Biochemist: The target is a bacterial DRTGG domain-containing protein: MKIKEIAELVEGEIVGAPCDDSYEVVKAFSSDLMSDVLRFSMDETVLITGLCNNQTMRTAEMADLRVVLIGRDKQPDEEMLELAEDSDITIIKSKYSIFKLSGILYDAGIKPLY

The starting antibody Fv, with heavy and light chains each numbered sequentially, is: VH: EVQLVESGGGLVQPKGSLKLSCAASGFDFSDFSMNWVRQAPGKGLEWVARIRSESRDYVTYYADSVKDRFTISRDDSQSMLYLQMNNLKTEDTAMYYCVRGLFKYWGQGTSVTVSS VL: DIQMTQSPASLSASVGETVTITCRASGNIYYNLAWFQQKQGKSPQLLVYNSKKLMDGVPSRFSGSGSGTQYSLKINSLQPEDFGSYYCQHSFSTPFTFGGGTKLEIK

The two are predicted to dock like this:
Amino acid sequence: MKIKEIAELVEGEIVGAPCDDSYEVVKAFSSDLMSDVLRFSMDETVLITGLCNNQTMRTAEMADLRVVLIGRDKQPDEEMLELAEDSDITIIKSKYSIFKLSGILYDAGIKPLY
Amino acid sequence: EVQLVESGGGLVQPKGSLKLSCAASGFDFSDFSMNWVRQAPGKGLEWVARIRSESRDYVTYYADSVKDRFTISRDDSQSMLYLQMNNLKTEDTAMYYCVRGLFKYWGQGTSVTVSS
Amino acid sequence: DIQMTQSPASLSASVGETVTITCRASGNIYYNLAWFQQKQGKSPQLLVYNSKKLMDGVPSRFSGSGSGTQYSLKINSLQPEDFGSYYCQHSFSTPFTFGGGTKLEIK
Repeated sequence: MKIKEIAELVEGEIVGAPCDDSYEVVKAFSSDLMSDVLRFSMDETVLITGLCNNQTMRTAEMADLRVVLIGRDKQPDEEMLELAEDSDITIIKSKYSIFKLSGILYDAGIKPLY
Repeated sequence: EVQLVESGGGLVQPKGSLKLSCAASGFDFSDFSMNWVRQAPGKGLEWVARIRSESRDYVTYYADSVKDRFTISRDDSQSMLYLQMNNLKTEDTAMYYCVRGLFKYWGQGTSVTVSS
Repeated sequence: DIQMTQSPASLSASVGETVTITCRASGNIYYNLAWFQQKQGKSPQLLVYNSKKLMDGVPSRFSGSGSGTQYSLKINSLQPEDFGSYYCQHSFSTPFTFGGGTKLEIK
């Protein structure tokens, strides 16, 4: 699934690094526990989280994530957006809860990480 | 406190060369992309060049107006940004600004005049 | 490359008036738009990022709006310190181009 398609499904705004039209998301992982994010390979995976801070972006960079989906209508501040752009991480922000975001993507055929 | 201090501007002849420097302090320089922006006298802002951080392999980008004449570079061990300007034209006359990342922090500028 | 078309190029207004400056991008920039203010003889200052978010210390009489290719900066109840030049810029993809600028002058 393309990043733009995910953004449409979740009624989200794309911010941070420019979305790569060639990048395909196959899997999703929902967590607010950043240590869990670092335990798994995140290839072709979108991280779904309610966390919205600089540590979220640093963790995403360390995990080589390309797409982070932030729920609960949280807005990244200017420094978080700078870190995201510098790490080639596209952020999708959405009003929906983490459970609803996970359900939308699951129903659309995105696979669980495990 | 974030500070960016440009230097190396001056008067130079057409087809000449000049190297601008920017000393950065108050942040971890190696973590950030850096830019040069210029402003000709009485004119608007023009983005000139960008260099990515070490984690992005120092990839560089240039405006078409300066491509193949200007080279952006950085020395992370000294927290320095550079702009090597070659084959200068009168159209390159401007104030040159050192700018971090997504343009929150700007230096005071250094003036470059290209004139016979 | 994405080009920014900013209008008007020049604007005269009185203290207390409301003005709107617009920028059109030649392609979708997905809210990656900033507004800058520049006073005579000074470096530009970031006012608005992500199309509508104010930098700390920017008065609430400033507001940004827009989506897709169309963006605006509105200044309500102009104050003497608001006169100067304004620029939009996109940060969606290099080149990170600026609009042509708007010179806001006191009438």

Structural biologist: Every structure and binding effect we discuss is predicted by computation, not measured.

Biochemist: The first step combines heavy R52K and L102P. What do the original residues touch?

Structural biologist: Arg52 forms a salt bridge with target Asp88 and hydrogen-bonds to the backbone of Glu85 and Asp86. Leu102 lies against the target's helical Leu81, Glu82 and Glu85. The variant ranks far worse, with no reliable pose. Proline may distort CDR-H3, though either mutation could be responsible.

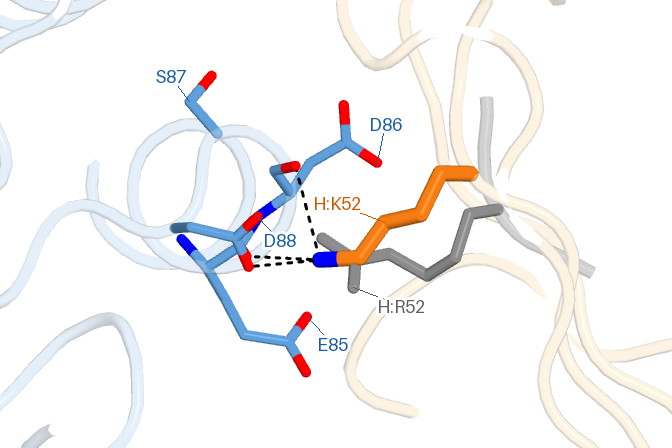
Heavy R52K near target Glu85 to Asp88, with the old side chain gray, the new one orange and target residues blue. Only one of the repeated predictions is pictured each time, with dashes for its possible hydrogen bonds; a bond that most other predictions lack is treated as absent in the text.

Biochemist: What about heavy S55L with light K53N?

Structural biologist: Ser55 hydrogen-bonds to target Glu61, and Lys53 rests on target Gln75. Computed binding goes down. Both replacements touch the same partners, but leucine cannot hydrogen-bond to the carboxylate, and asparagine removes positive charge facing an acidic target. Either could matter.

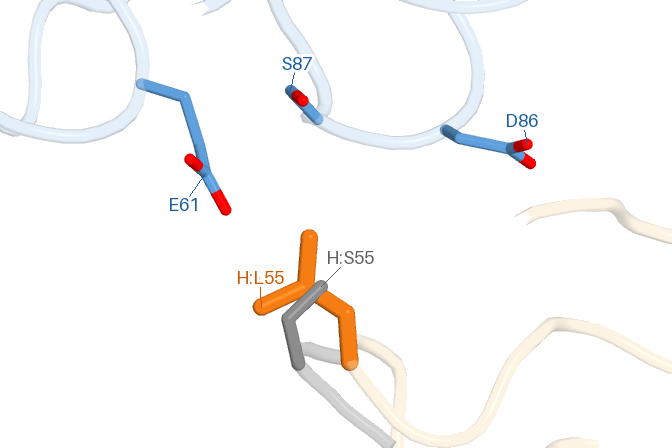
Heavy S55L with target Glu61, Asp86 and Ser87.

Biochemist: And light F92L alone?

Structural biologist: Phe92, in CDR-L3, sits on target Pro18. The mutation is predicted to be beneficial, and this becomes the working design. Leucine contacts target Lys4 and Ile14 and makes a backbone hydrogen bond with Cys19. Its smaller, branched side chain probably lets the loop settle closer, although heavy Ser33 loses its bonds to target Asp86.

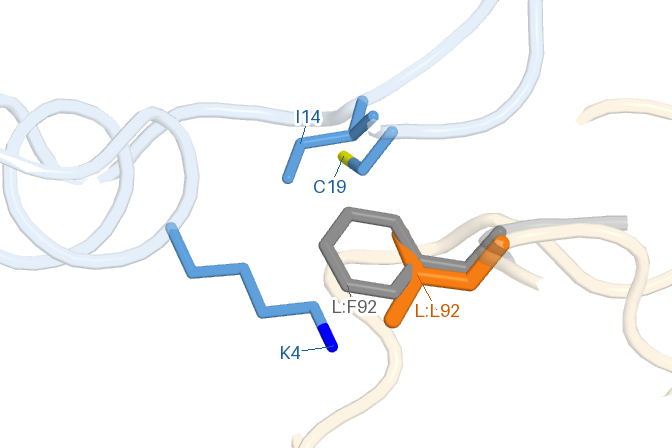
Light F92L with target Lys4, Ile14 and Cys19, the old binder overlaid on the new pose.

Biochemist: Next come light Y30W and Y31R, in CDR-L1.

Structural biologist: Tyr30 covers target Lys4, Ala7, Glu8 and Ile14, hydrogen-bonding to Glu8 and, backbone to backbone, to Ile14. Tyr31 leans on target Glu13. This pair is far less likely to bind, by the model, and gives no dependable pose. Tryptophan may be too bulky there, but arginine's part is unresolved.

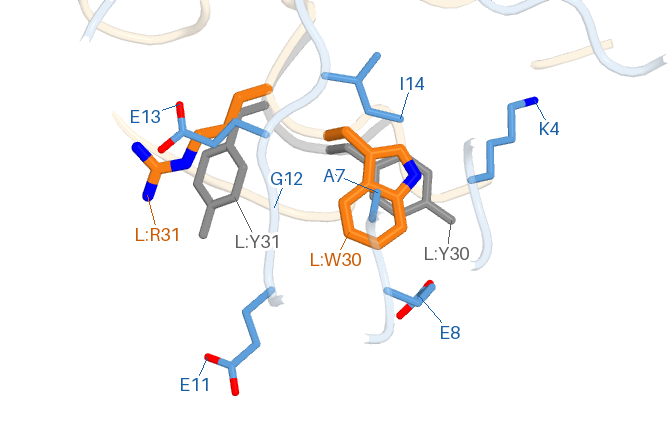
Light Y30W and Y31R overlaid on the earlier pose, near target Lys4, Glu8, Glu13 and Ile14.

Biochemist: Suppose only that Tyr30 changes, through light Y30K.

Structural biologist: The same contacts are at stake, and the design ranks worse. The pose shifts, with lysine reaching target Asp21 for a salt bridge and bonding to the Cys19 backbone. A new charge pair apparently cannot replace the ring's broad packing.

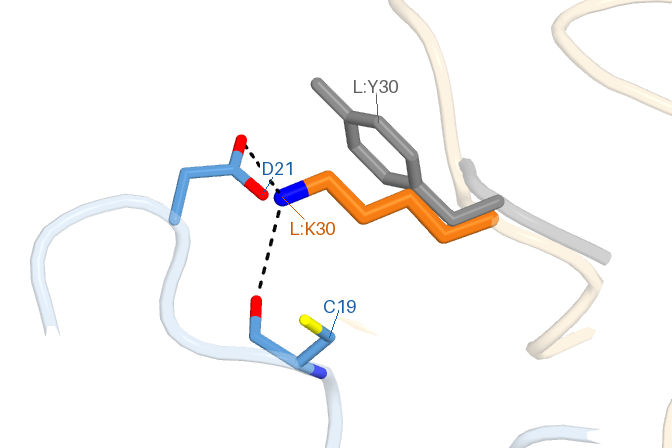
Light Y30K with target Cys19 and Asp21, the old binder overlaid on the new pose.

Biochemist: How do heavy D31G and light L92E fare?

Structural biologist: Asp31 sits near the like-charged target Asp86, while Leu92 holds target Lys4, Ile14 and Cys19. Computed binding drops sharply. The pose moves and both new residues only graze the target. Losing leucine's nonpolar packing plausibly outweighs any relief from repulsion.

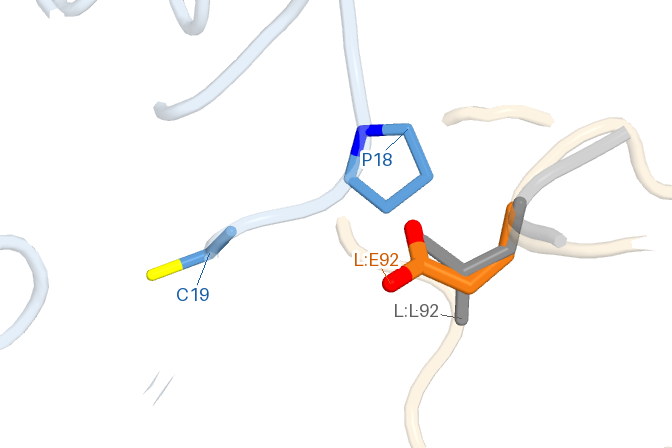
Light L92E with target Pro18 and Cys19, the old binder overlaid on the new pose.

Biochemist: Then heavy S55Y with light L92F?

Structural biologist: Ser55 now just brushes target Asp86, and Leu92 has the contacts I described. We expect a much weaker binder. In a shifted pose, Tyr55 lies against target Glu61 and Phe92 returns to Pro18. Undoing the earlier gain probably accounts for some of the drop; tyrosine's share is unclear.

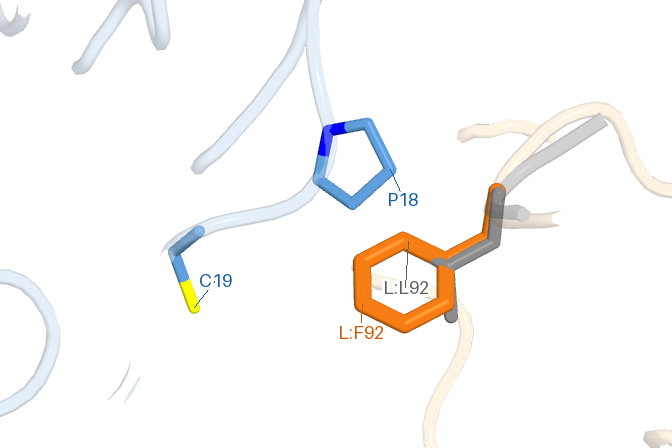
Light L92F with target Pro18 and Cys19, the old binder overlaid on the new pose.

Biochemist: Take heavy S55K and R56Q, both in CDR-H2.

Structural biologist: Beside the lightly engaged Ser55, Arg56 contacts target Ser87 and Asp88 and bonds to the Ser87 backbone. This ranks better, so both mutations enter the working design. Lys55 forms salt bridges with target Glu61 and Asp86, while Gln56 bonds to the Asp86 backbone and still touches Asp88. The loop's positive charge may simply be better placed.

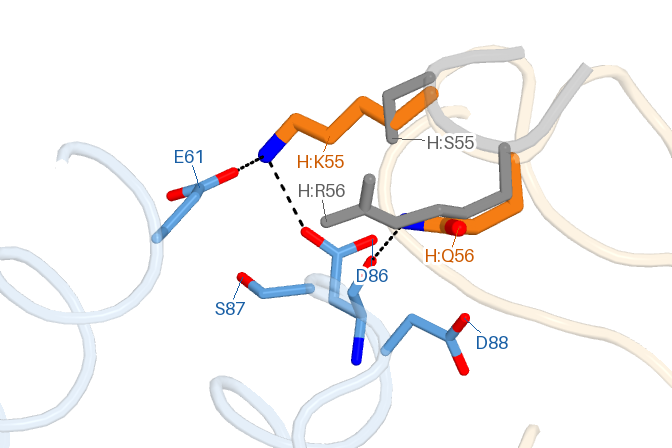
Heavy S55K and R56Q with target Glu61, Asp86, Ser87 and Asp88.

Biochemist: What happens with heavy G101S and light S93T?

Structural biologist: Gly101 has no consistent contact, and Ser93 only skims target Lys4, Pro18, Cys19 and Asp21. Computed binding goes up, and both are kept. Ser101 meets target Glu85, and Thr93 meets Cys19. Each seems to fill a little unused space in its CDR3 loop.

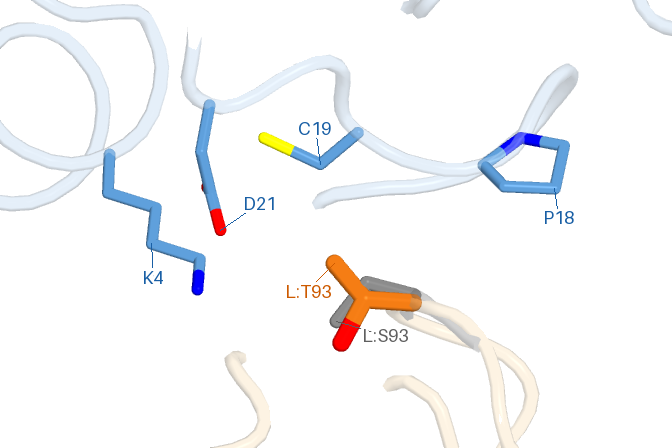
Light S93T with target Lys4, Pro18, Cys19 and Asp21.

Biochemist: Now heavy S33V together with R52K.

Structural biologist: Ser33 hydrogen-bonds to target Glu85, and Arg52 pairs with Asp88. The combination is predicted to be neutral and is not adopted. Lysine preserves the salt bridge, while valine nestles against target Asp86 and bonds to it through its backbone, apparently an even trade. That tolerance of lysine points toward proline as the first step's problem.

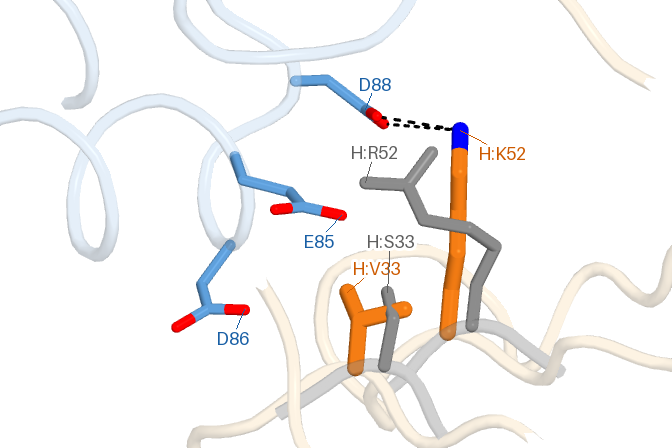
Heavy R52K and S33V with target Glu85, Asp86 and Asp88.

Biochemist: And light Y49G with S91T?

Structural biologist: Tyr49, a framework residue, rests on target Leu81, whereas Ser91 hardly reaches Pro18. The result ranks far worse, and no trustworthy pose emerges. Removing the ring probably leaves a gap over Leu81, although threonine may contribute.

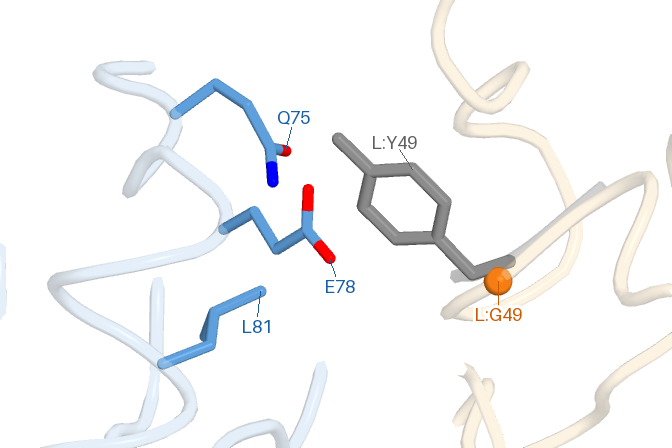
Light Y49G with target Gln75, Glu78 and Leu81.

Biochemist: Heavy S33V and R52K return, joined by heavy L102M and light T94I.

Structural biologist: Ser33 and Arg52 again engage target Glu85 and Asp88. Leu102 covers target Leu81, Glu82 and Glu85, and Thr94 has no stable partner. This is expected to be a stronger binder, and all four join the working design. Val33 and Lys52 behave as before. Met102 extends along the target helix to Glu78 and makes a backbone bond to Glu85, while Ile94 settles on target Pro18. Since the first pair was neutral by itself, the added nonpolar packing is the likelier source of the gain.

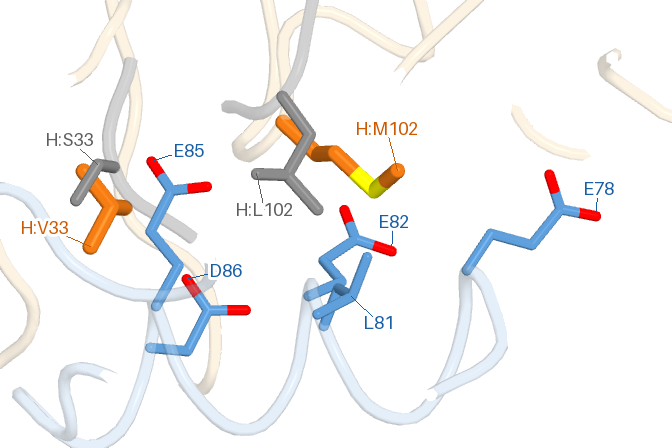
Heavy L102M and S33V with target Glu78, Leu81, Glu82, Glu85 and Asp86.

Biochemist: What do light L92S and F96K do?

Structural biologist: Leu92 still grips target Lys4, Ile14 and Cys19, and Phe96 lies on Pro18. The pair is predicted to be strongly deleterious. Lys96 gains a salt bridge with target Glu85, but Ser92 scarcely makes contact. Giving up two hydrophobic side chains seems to cost much more than that bridge returns.

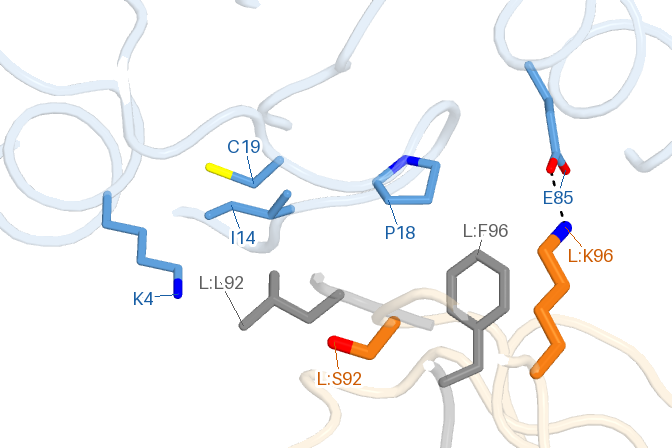
Light L92S and F96K with target Lys4, Ile14, Pro18, Cys19 and Glu85.

Biochemist: Consider heavy V33P with light Y31F, L92M and T93Y.

Structural biologist: Val33 bonds to target Asp86, Tyr31 touches Glu13, Leu92 occupies its usual patch, and Thr93 is now only loosely engaged. Computed binding falls. Phe31 keeps its contact and Tyr93 adds a hydrogen bond to target Asp21. However, Pro33 has no backbone NH to offer Asp86, and Met92 loses target Lys4. Either loss might explain the decline.

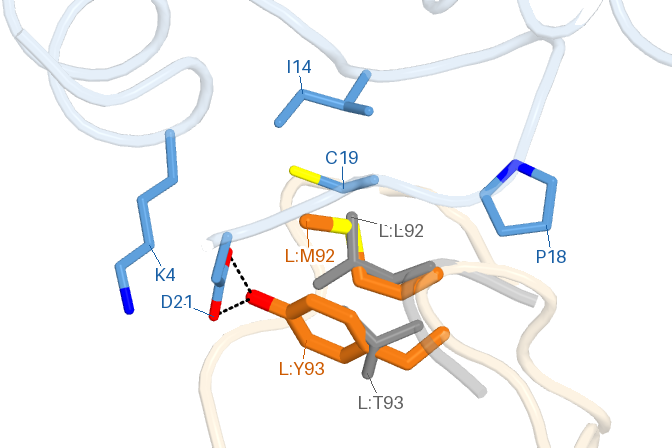
Light L92M and T93Y with target Lys4, Ile14, Pro18, Cys19 and Asp21.

Biochemist: And light Y31D by itself?

Structural biologist: Tyr31 leans on target Glu13. The variant ranks about the same, so the working design stands. Aspartate keeps the contact despite their like charges, suggesting that the ring matters little here.

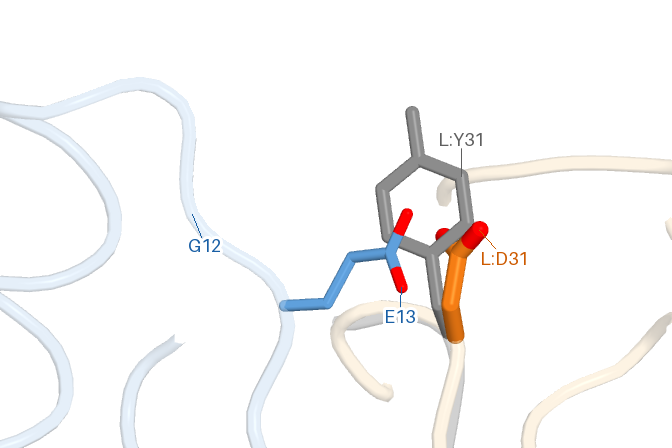
Light Y31D with target Gly12 and Glu13.

Biochemist: What about heavy S53T?

Structural biologist: Ser53 sits at the fringe of target Asp86. Computed binding is essentially unchanged, and serine stays. Threonine is just as loosely engaged, so its extra methyl apparently finds nothing to hold.

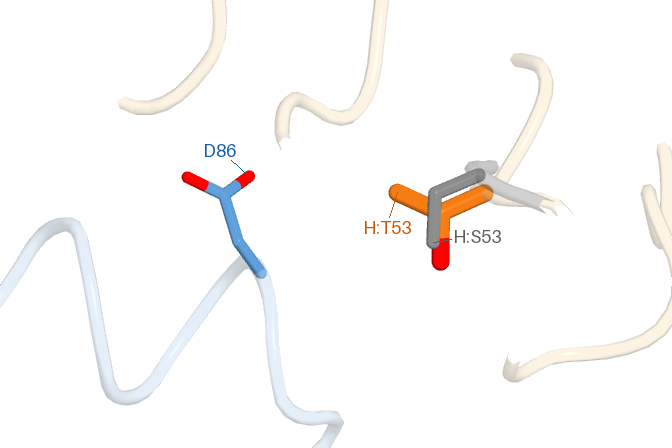
Heavy S53T with target Asp86.

Biochemist: How about heavy S101R and M102R?

Structural biologist: Ser101 now hydrogen-bonds to target Glu82 and Asp86 and touches Glu85, while Met102 runs along the same helix. The mutations are predicted to be neutral and are left out. Arg101 forms salt bridges with target Glu82 and Asp86, and Arg102 with Glu78 and Glu82. Yet heavy Phe32, Val33 and Arg50 lose contacts, which, with the cost of desolvating charges, may cancel the benefit.

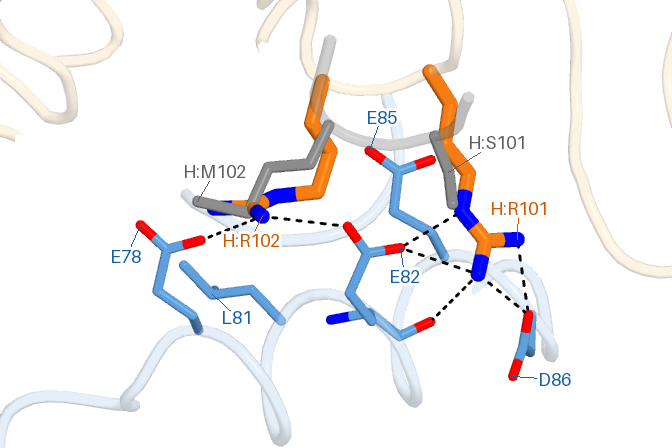
Heavy S101R and M102R with target Glu78, Leu81, Glu82, Glu85 and Asp86.

Biochemist: And light Y30S with L92I?

Structural biologist: Tyr30 and Leu92 share target Lys4 and Ile14, with the tyrosine also reaching Ala7 and Glu8. This design is less likely to bind, by the model. Ile92 reproduces leucine's contacts. Ser30 bonds to the target backbone at Gly12 and Ile14 but gives up Lys4, Ala7 and Glu8, so the missing ring is the likelier cause.

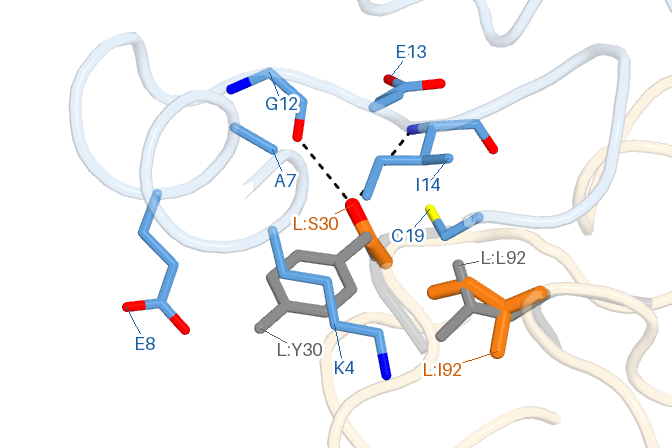
Light Y30S and L92I with target Lys4, Ala7, Glu8, Gly12, Ile14 and Cys19.

Biochemist: Which design comes out best overall?

Structural biologist: The one carrying heavy S33V, R52K, S55K, R56Q, G101S and L102M, plus light F92L, S93T and T94I. It ranks far better than the start, with a confidently predicted interface. Its sequence is: VH: EVQLVESGGGLVQPKGSLKLSCAASGFDFSDFVMNWVRQAPGKGLEWVARIKSEKQDYVTYYADSVKDRFTISRDDSQSMLYLQMNNLKTEDTAMYYCVRSMFKYWGQGTSVTVSS VL: DIQMTQSPASLSASVGETVTITCRASGNIYYNLAWFQQKQGKSPQLLVYNSKKLMDGVPSRFSGSGSGTQYSLKINSLQPEDFGSYYCQHSLTIPFTFGGGTKLEIK

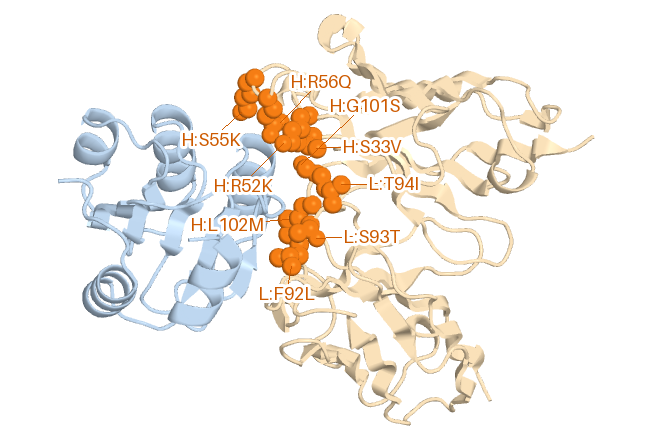
The final complex, with the target pale blue, the binder pale orange and side chains differing from the start as orange spheres.

Biochemist: So what does this target want from a binder?

Structural biologist: The predictions favor close packing from the light chain: tyrosine at 30 over target Lys4, Ala7, Glu8 and Ile14, and leucine at 92 against Lys4 and Ile14, with its backbone bonded to Cys19. The best design also has hydrophobic light Ile94 and Phe96 on target Pro18, and light Tyr49 on Leu81.

For the heavy chain, they favor well-placed positive charges facing the target's acids: Arg50 with Glu85, lysine or arginine at 52 with Asp88, Lys55 with Glu61, and Arg100 with Glu82. Heavy Gln56 and Ser101 supply hydrogen bonds, and the long Met102 follows the target helix. Light 31 and heavy 53 tolerate the substitutions tried.

The predictions discourage replacing light Tyr30, putting polar or aromatic residues at light 92, and trading hydrophobic packing for salt bridges. Prolines at heavy 33 or 102 and glycine at light 49 also look unfavorable, though each appears only alongside other mutations. Extra arginines in CDR-H3 bring no predicted gain, even against this acidic surface.